# Editing a minibinder against a Lactococcus VapC toxin

The target is a type II toxin-antitoxin system VapC family toxin from Lactococcus.

Target sequence: MANKIDLGGVESFNQREKFLIDTNILLKILIYPSLFKGETNPYDTFWEEAIDKNLRLFVTPLTISEFINVICRENYKTYMELNDLSSSYYGFKHDYQESVGFREVYEDCLNAVNDDILPHVEVINADKKILTSLSKNSNLMKDYNDLIYYSLALNEGLSIITHDSDFLQIKEDIKIYTYL

Starting binder sequence: SRDLESRAARLQFGGIVRLLMEKVAEAEENGESVEAVEEQIEKLFEKYPDKVEILALLIEEAMEKYK

Co-folded model of the target and the binder:
């Protein structure tokens, strides 16, 4: 069973520990800041401490790709809702992606990646050996990207920071930090 | 804190605001009413009532930039 660690109960972090940051964490930190009235985003506290203490944070190119795609797709969806549009009339790829709105969101995403993410993280990739081995554990994760995260954590000695409960079903002794 | 809130708001709404301003520019170029766009802005405020202040700033900024 995975080793769930309540982030709220952590008094100090081992500065040599390596943390793989899930996409949902980046979204919560950069899209939903702790300034929301009536509720704080507790991952902001983790993020601030991690930067202050120079913790070893890791992302993959897939993490960054997912971050950008979620934001662009959410903007597209909100625009369609405001205009009562359907995807059969106003498509993501051939209509929205050609718009000035997409150009704006995409540029803002690239700036957020360069200014707010990349200065604080190391980038890690799954090599061919890791990718080849993923089928051995396909029953553990429903999502290919989550399976990559599992395999990187196992093979590179990473803990995972996530708000996705699917990682709590891992049988291996991998630390899963969460506020869940 | 204001910079982080502004960054988050741009990621959430910047593209939407840009497209709404394009509609305003189109309506004005064609001599048409902007009432439909104003209704969409009101819907946006109603959907995100806790963010009306930052949304208004984004809209005002975009109107100045893209008029």

All structures and effects described here are computed predictions, and no binding has been measured.

## R7K + L11I

Following R7K + L11I, the binder is predicted to bind more strongly. Both positions lie in its first helix. Lysine keeps the salt bridge to target D116 but gives up D115 and A112. Isoleucine retains target I31, I71 and D108 while losing C109 and A112. Binder Q12 gains target Y32, but the contacts offer no clear explanation for the improvement. This variant becomes the parent sequence, the design on which further edits are made.

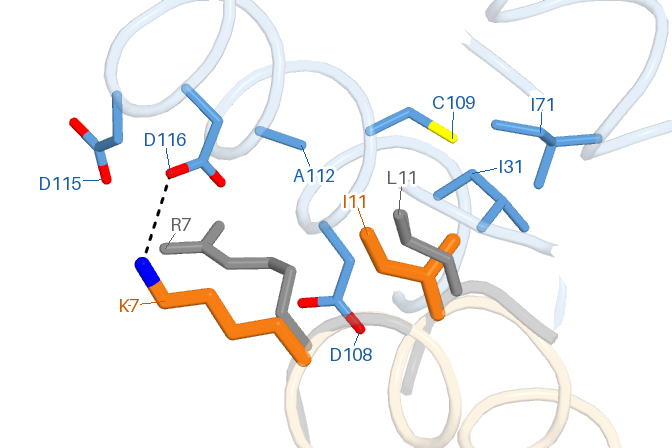
R7K + L11I near target I31, I71 and D116, with old side chains gray, new ones orange and target residues blue. In every panel, a dashed line is a polar contact in that particular model; only those that persist from model to model count as bonds in the text.

## L4K + I11L + E39K

The model suggests that L4K + I11L + E39K enhances recognition of the target. In helix 1, L4 only grazes target L30, whereas K4 forms salt bridges with target D44 and E48. The restored L11 regains target C109 and A112, though it loses I71 here. Position 39, in helix 3, makes no lasting contact with either side chain. Charge pairing and leucine's reach may both contribute, and all three edits are kept.

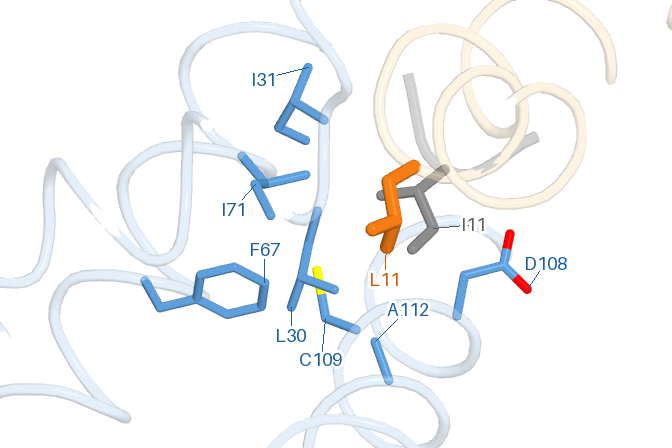
I11L among target L30, I31, I71, C109 and A112.

## R18P

The R18P variant is predicted to bind more tightly than the parent sequence. Near the start of helix 2, proline rests against target V100 and E104, as arginine does. The gains are in the preceding binder loop: the G15 backbone hydrogen-bonds to target N75 and Y96, and I16 meets N75. Proline's ring restricts the backbone and may hold this loop in a favorable position. R18P is carried forward.

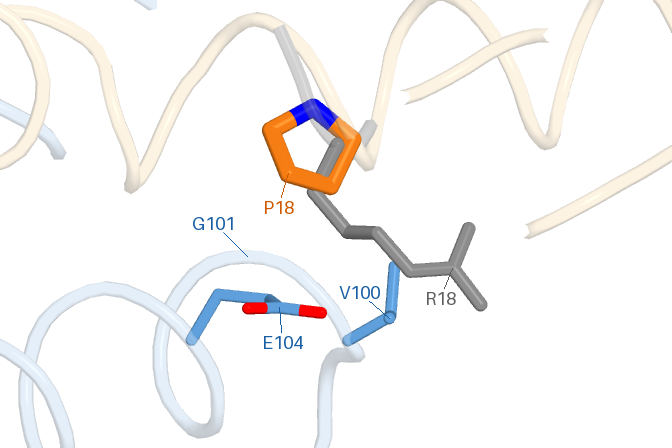
R18P beside target V100, G101 and E104.

## L11T + K51R + K65Q

In the model, L11T + K51R + K65Q seems to hurt badly. The smaller, polar T11 loses target L30, C109 and A112, along with the backbone hydrogen bond to N75. In helix 4, neutral Q65 gives up lysine's salt bridge to target E104. R51, in a loop, gains target P33. Poorer filling of a largely nonpolar pocket and the lost charge pair could both matter. The parent sequence stands.

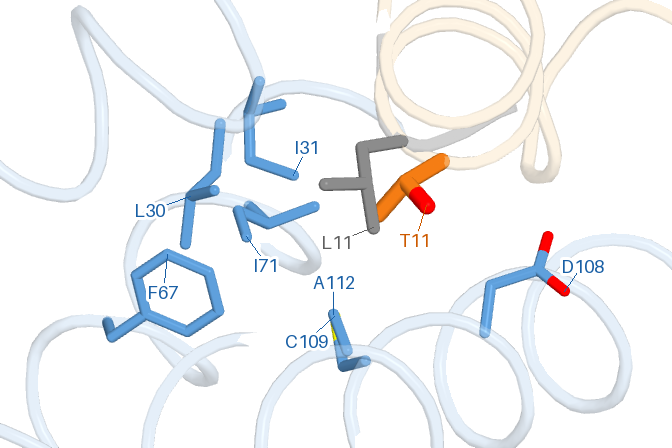
L11T among target L30, I31, I71, C109 and A112.

## K4L + P18E

Following K4L + P18E, predicted binding is much weaker. Leucine cannot make the salt bridges to target D44 and E48, and glutamate brings a negative charge close to target E104. The binder's G15 also loses its hydrogen bond to target N75. Both edits plausibly suit this acidic surface poorly, and neither is kept.

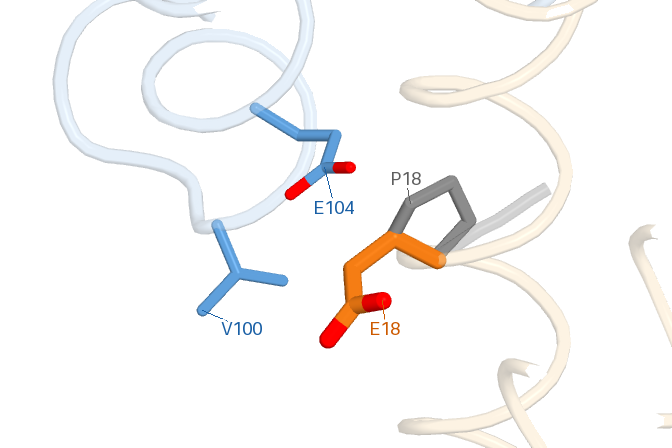
P18E next to target V100 and E104.

## L19I + Y66F

The model suggests that L19I + Y66F leaves recognition about the same. In helix 2, I19 keeps leucine's contacts with target Y79, Y96, S99 and G101, but not V100. In helix 4, F66 still touches target V100, but lacks the hydroxyl that bonds to E104. These conservative edits appear tolerated, though the parent sequence is retained.

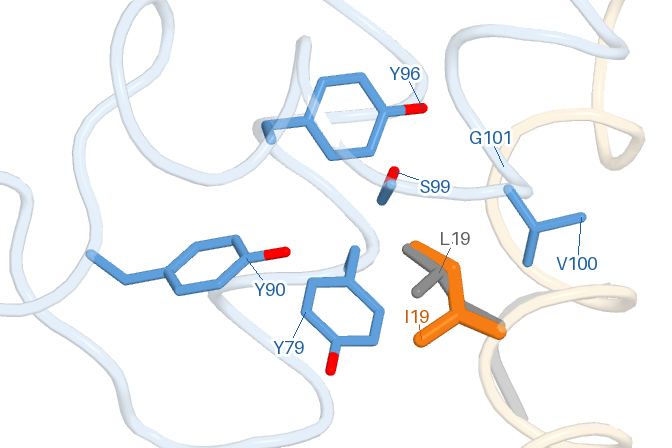
L19I among target Y79, Y96, S99, V100 and G101.

## F13D + L44Y

The F13D + L44Y variant is predicted to bind far less tightly, and the model cannot place it reliably on the target. In the parent sequence, F13 of helix 1 only brushes target N75, while L44 of helix 3 lies against target L82. Aspartate might disrupt the binder's own packing, or tyrosine might be too bulky, but there are no dependable new contacts to judge by. Both edits are dropped.

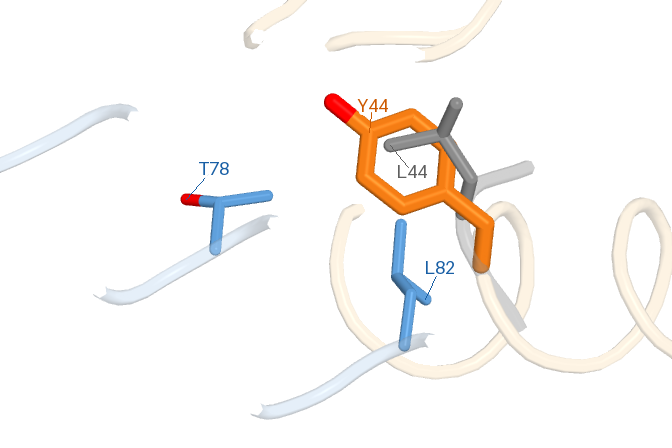
L44Y near target T78 and L82.

## A8V + K65M

The A8V + K65M change seems to hurt predicted binding. In helix 1, valine touches the same target residues as alanine, I31 and P33. Uncharged M65 loses the salt bridge to target E104. The hydrogen bond from binder Y66 to E104 also goes, as does the bridge from binder K4 to target E48. These polar losses may explain the decline, although crowding by valine is possible. Neither edit is kept.

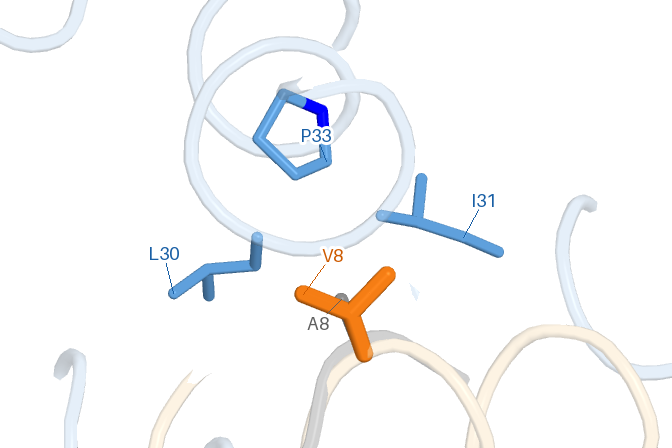
A8V beside target L30, I31 and P33.

## Q40R + Y66F

Following Q40R + Y66F, the binder is predicted to bind about as strongly as before. In helix 3, arginine trades glutamine's hydrogen bond to target N83 for one to the L82 backbone, and adds a salt bridge to D84. Meanwhile, binder F66 and K23 lack their hydrogen bonds to target E104 and N83, respectively. Gains and losses may cancel, and the parent sequence stays.

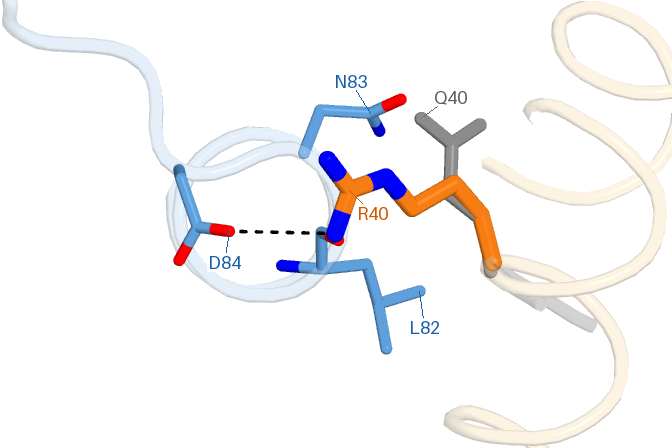
Q40R near target L82, N83 and D84.

## F13S + Q40L

The model suggests that F13S + Q40L greatly hinders recognition. L40 lies against target L82 and N83, but its side chain cannot hydrogen-bond. S13, like phenylalanine, scarcely meets target N75. Elsewhere, binder K4, L11 and G15 lose their links to target E48, L30 and N75, respectively. Such scattered losses could mean that F13 supports the binder's shape, though its effect is not isolated. The variant is discarded.

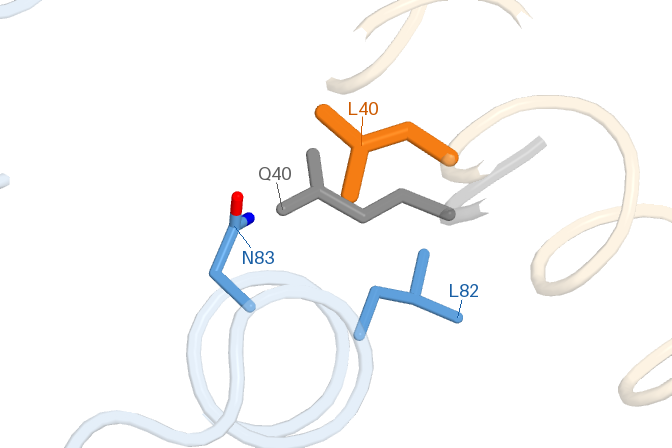
Q40L beside target L82 and N83.

## F13Y + L19M

The F13Y + L19M variant is expected to bind much less tightly. Y13 remains at the margin of target N75, and flexible M19 keeps most of leucine's contacts, losing target V100. Binder K4 and K43 lose salt bridges to target E48 and D84. Isoleucine at 19 also loses V100 without a clear penalty, so that contact is an unlikely explanation. Position 13 may be sensitive even to an added hydroxyl. Neither edit is adopted.

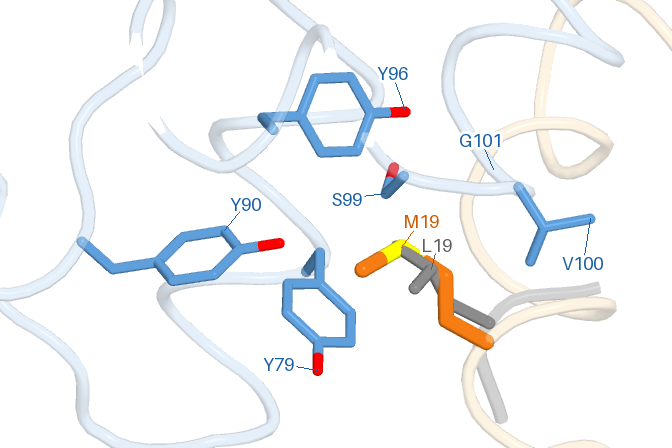
L19M among target Y79, Y96, S99, V100 and G101.

## Q12Y

The Q12Y change seems to hurt in the model. In helix 1, tyrosine keeps glutamine's contact with target I31 and adds Y32, while binder K51 gains target F36. The contacts do not explain the decline, which shows that touching more of the target need not improve a design. Q12 is retained.

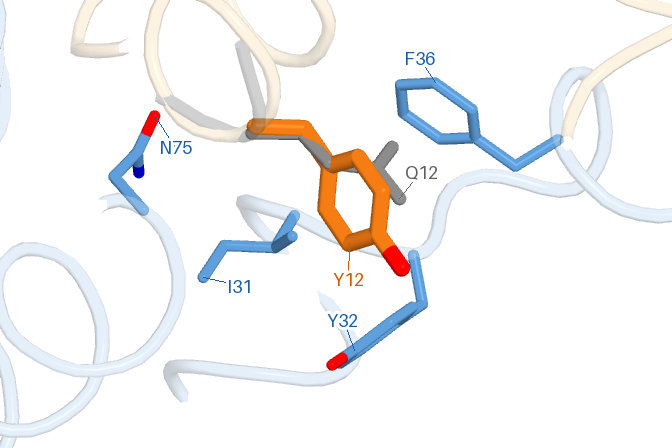
Q12Y near target I31, Y32 and F36.

## G15H

Following G15H, modelled binding is far weaker. Glycine, in the loop between helices 1 and 2, bonds through its backbone to target N75 and Y96. Histidine bonds to N75 and touches target T78, Y79 and G101, but the backbone bonds disappear, and binder L19 loses target Y96 and S99. The added side chain probably prevents the close approach that glycine allows. G15 stays.

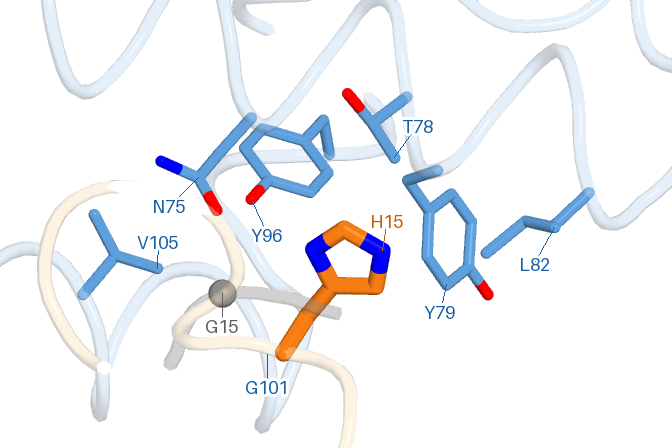
G15H among target N75, T78, Y79, Y96 and G101.

## L11I + P18N

The model suggests that L11I + P18N severely hinders recognition. I11 touches only target I31 and I71. N18 hydrogen-bonds to target E104 but gives up proline's packing, and binder G15 loses its backbone bonds. Because L11I also appears in an improved variant, the loss of proline is the stronger suspect, although isoleucine may fit this parent sequence less well. Both edits are rejected.

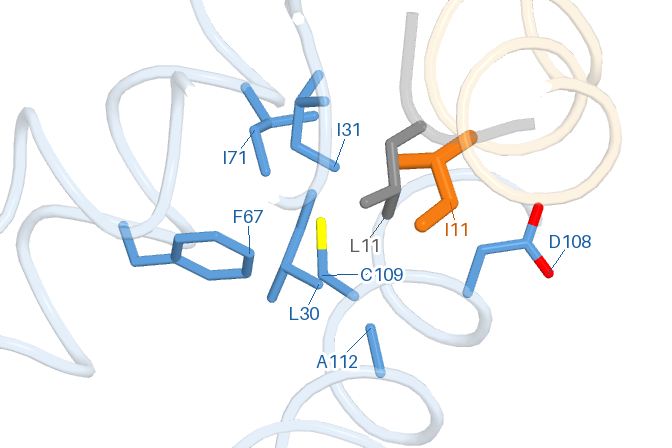
L11I among target L30, I31, I71, C109 and A112.

## Q12D + L19A

The Q12D + L19A variant is predicted to bind far less tightly. The shorter D12 hardly reaches target I31. Alanine at 19 keeps only target Y79, leaving Y96, S99, V100 and G101, and binder P18 also loses V100. Its methyl group probably underfills this site, though aspartate may share the cost. The parent sequence is unchanged.

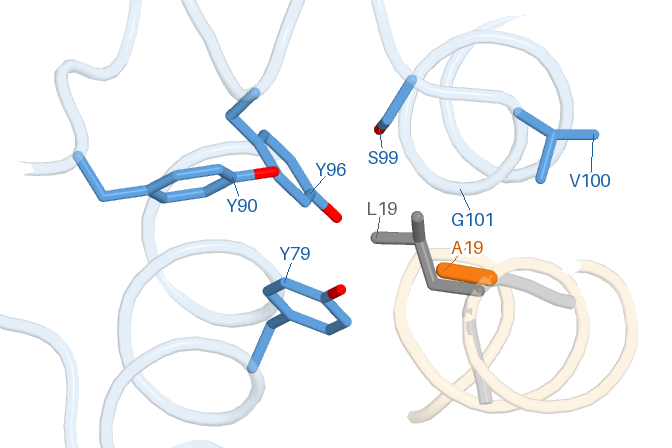
L19A among target Y79, Y96, S99, V100 and G101.

## R10Q + L11A

The R10Q + L11A change seems to hurt greatly, with no trustworthy bound arrangement predicted. In the parent sequence, R10 of helix 1 only skims target V105 and D108, whereas L11 fills the pocket around target I31, I71 and A112. Shrinking leucine is the likelier cause, but removing a positive charge near D108 may contribute. Neither edit is carried forward.

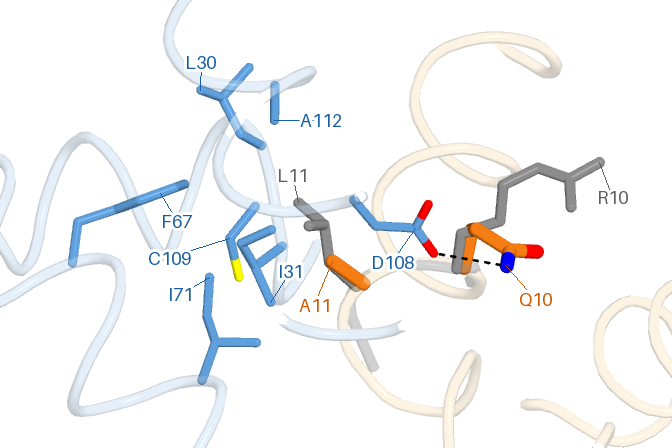
R10Q + L11A near target I31, I71, D108 and A112.

## Q40K + A62K

Following Q40K + A62K, the binder is predicted to bind more strongly. K40 preserves glutamine's packing and hydrogen bond with target N83. In helix 4, A62 has no lasting target contact, but K62 reaches E104 and forms a salt bridge. This new pair plausibly helps, even as binder K23 and K43 lose their links to target N83 and D84. Both edits are kept, and their separate effects are unknown.

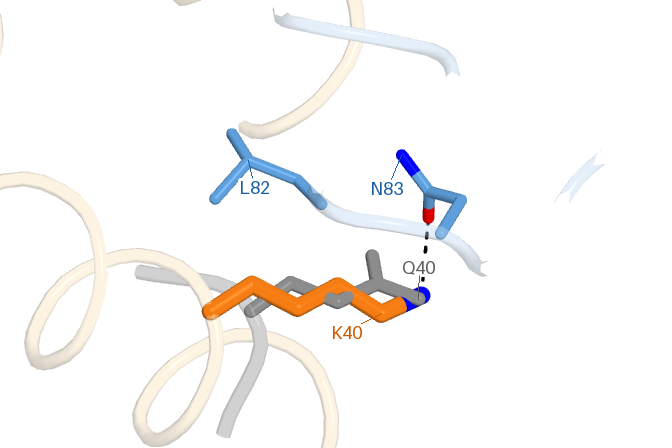
Q40K beside target L82 and N83.

## The resulting design

The best design overall carries L4K + R7K + R18P + E39K + Q40K + A62K. It is predicted to bind far better than the starting binder, with a confidently modelled interface.

Final binder sequence: SRDKESKAARLQFGGIVPLLMEKVAEAEENGESVEAVEKKIEKLFEKYPDKVEILALLIEEKMEKYK

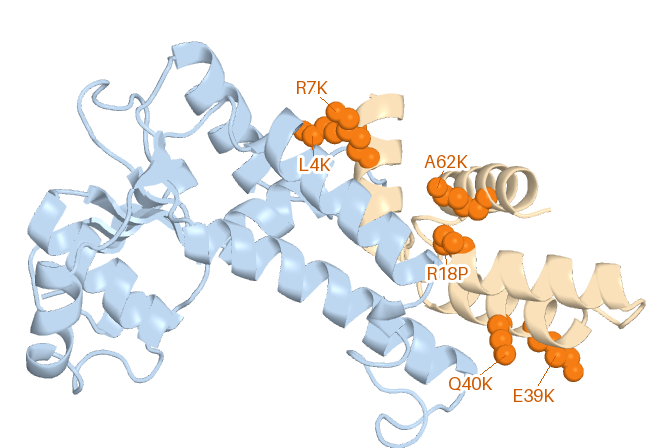
The whole final complex, with the target pale blue, the binder pale orange and side chains that differ from the start as orange spheres.

## What this target wants from a binder

The predictions favor substantial nonpolar side chains at two binder positions. Leucine at 11 fills the target pocket around L30, I31, I71, C109 and A112, while leucine or isoleucine at 19 lies against target Y79 and Y96. Between them, glycine at 15 lets the backbone bond to target N75 and Y96, apparently helped by proline at 18.

Around this core, the predictions favor positive charge facing the target's acidic residues: binder K4 at D44 and E48, K7 at D116, and K62 and K65 at E104. Binder position 40 accepts glutamine, arginine or lysine, each able to hydrogen-bond near target N83, and the hydroxyl of binder Y66 appears dispensable.

The clearest binder edits to avoid, each tested alone, are histidine at 15 and tyrosine at 12. Combined edits also argue against small side chains at 11 or 19, negative charge at 18, and neutral residues at 4 or 65. Binder F13 is best left alone: it hardly touches the target, yet every variant that replaces it is predicted to fare far worse.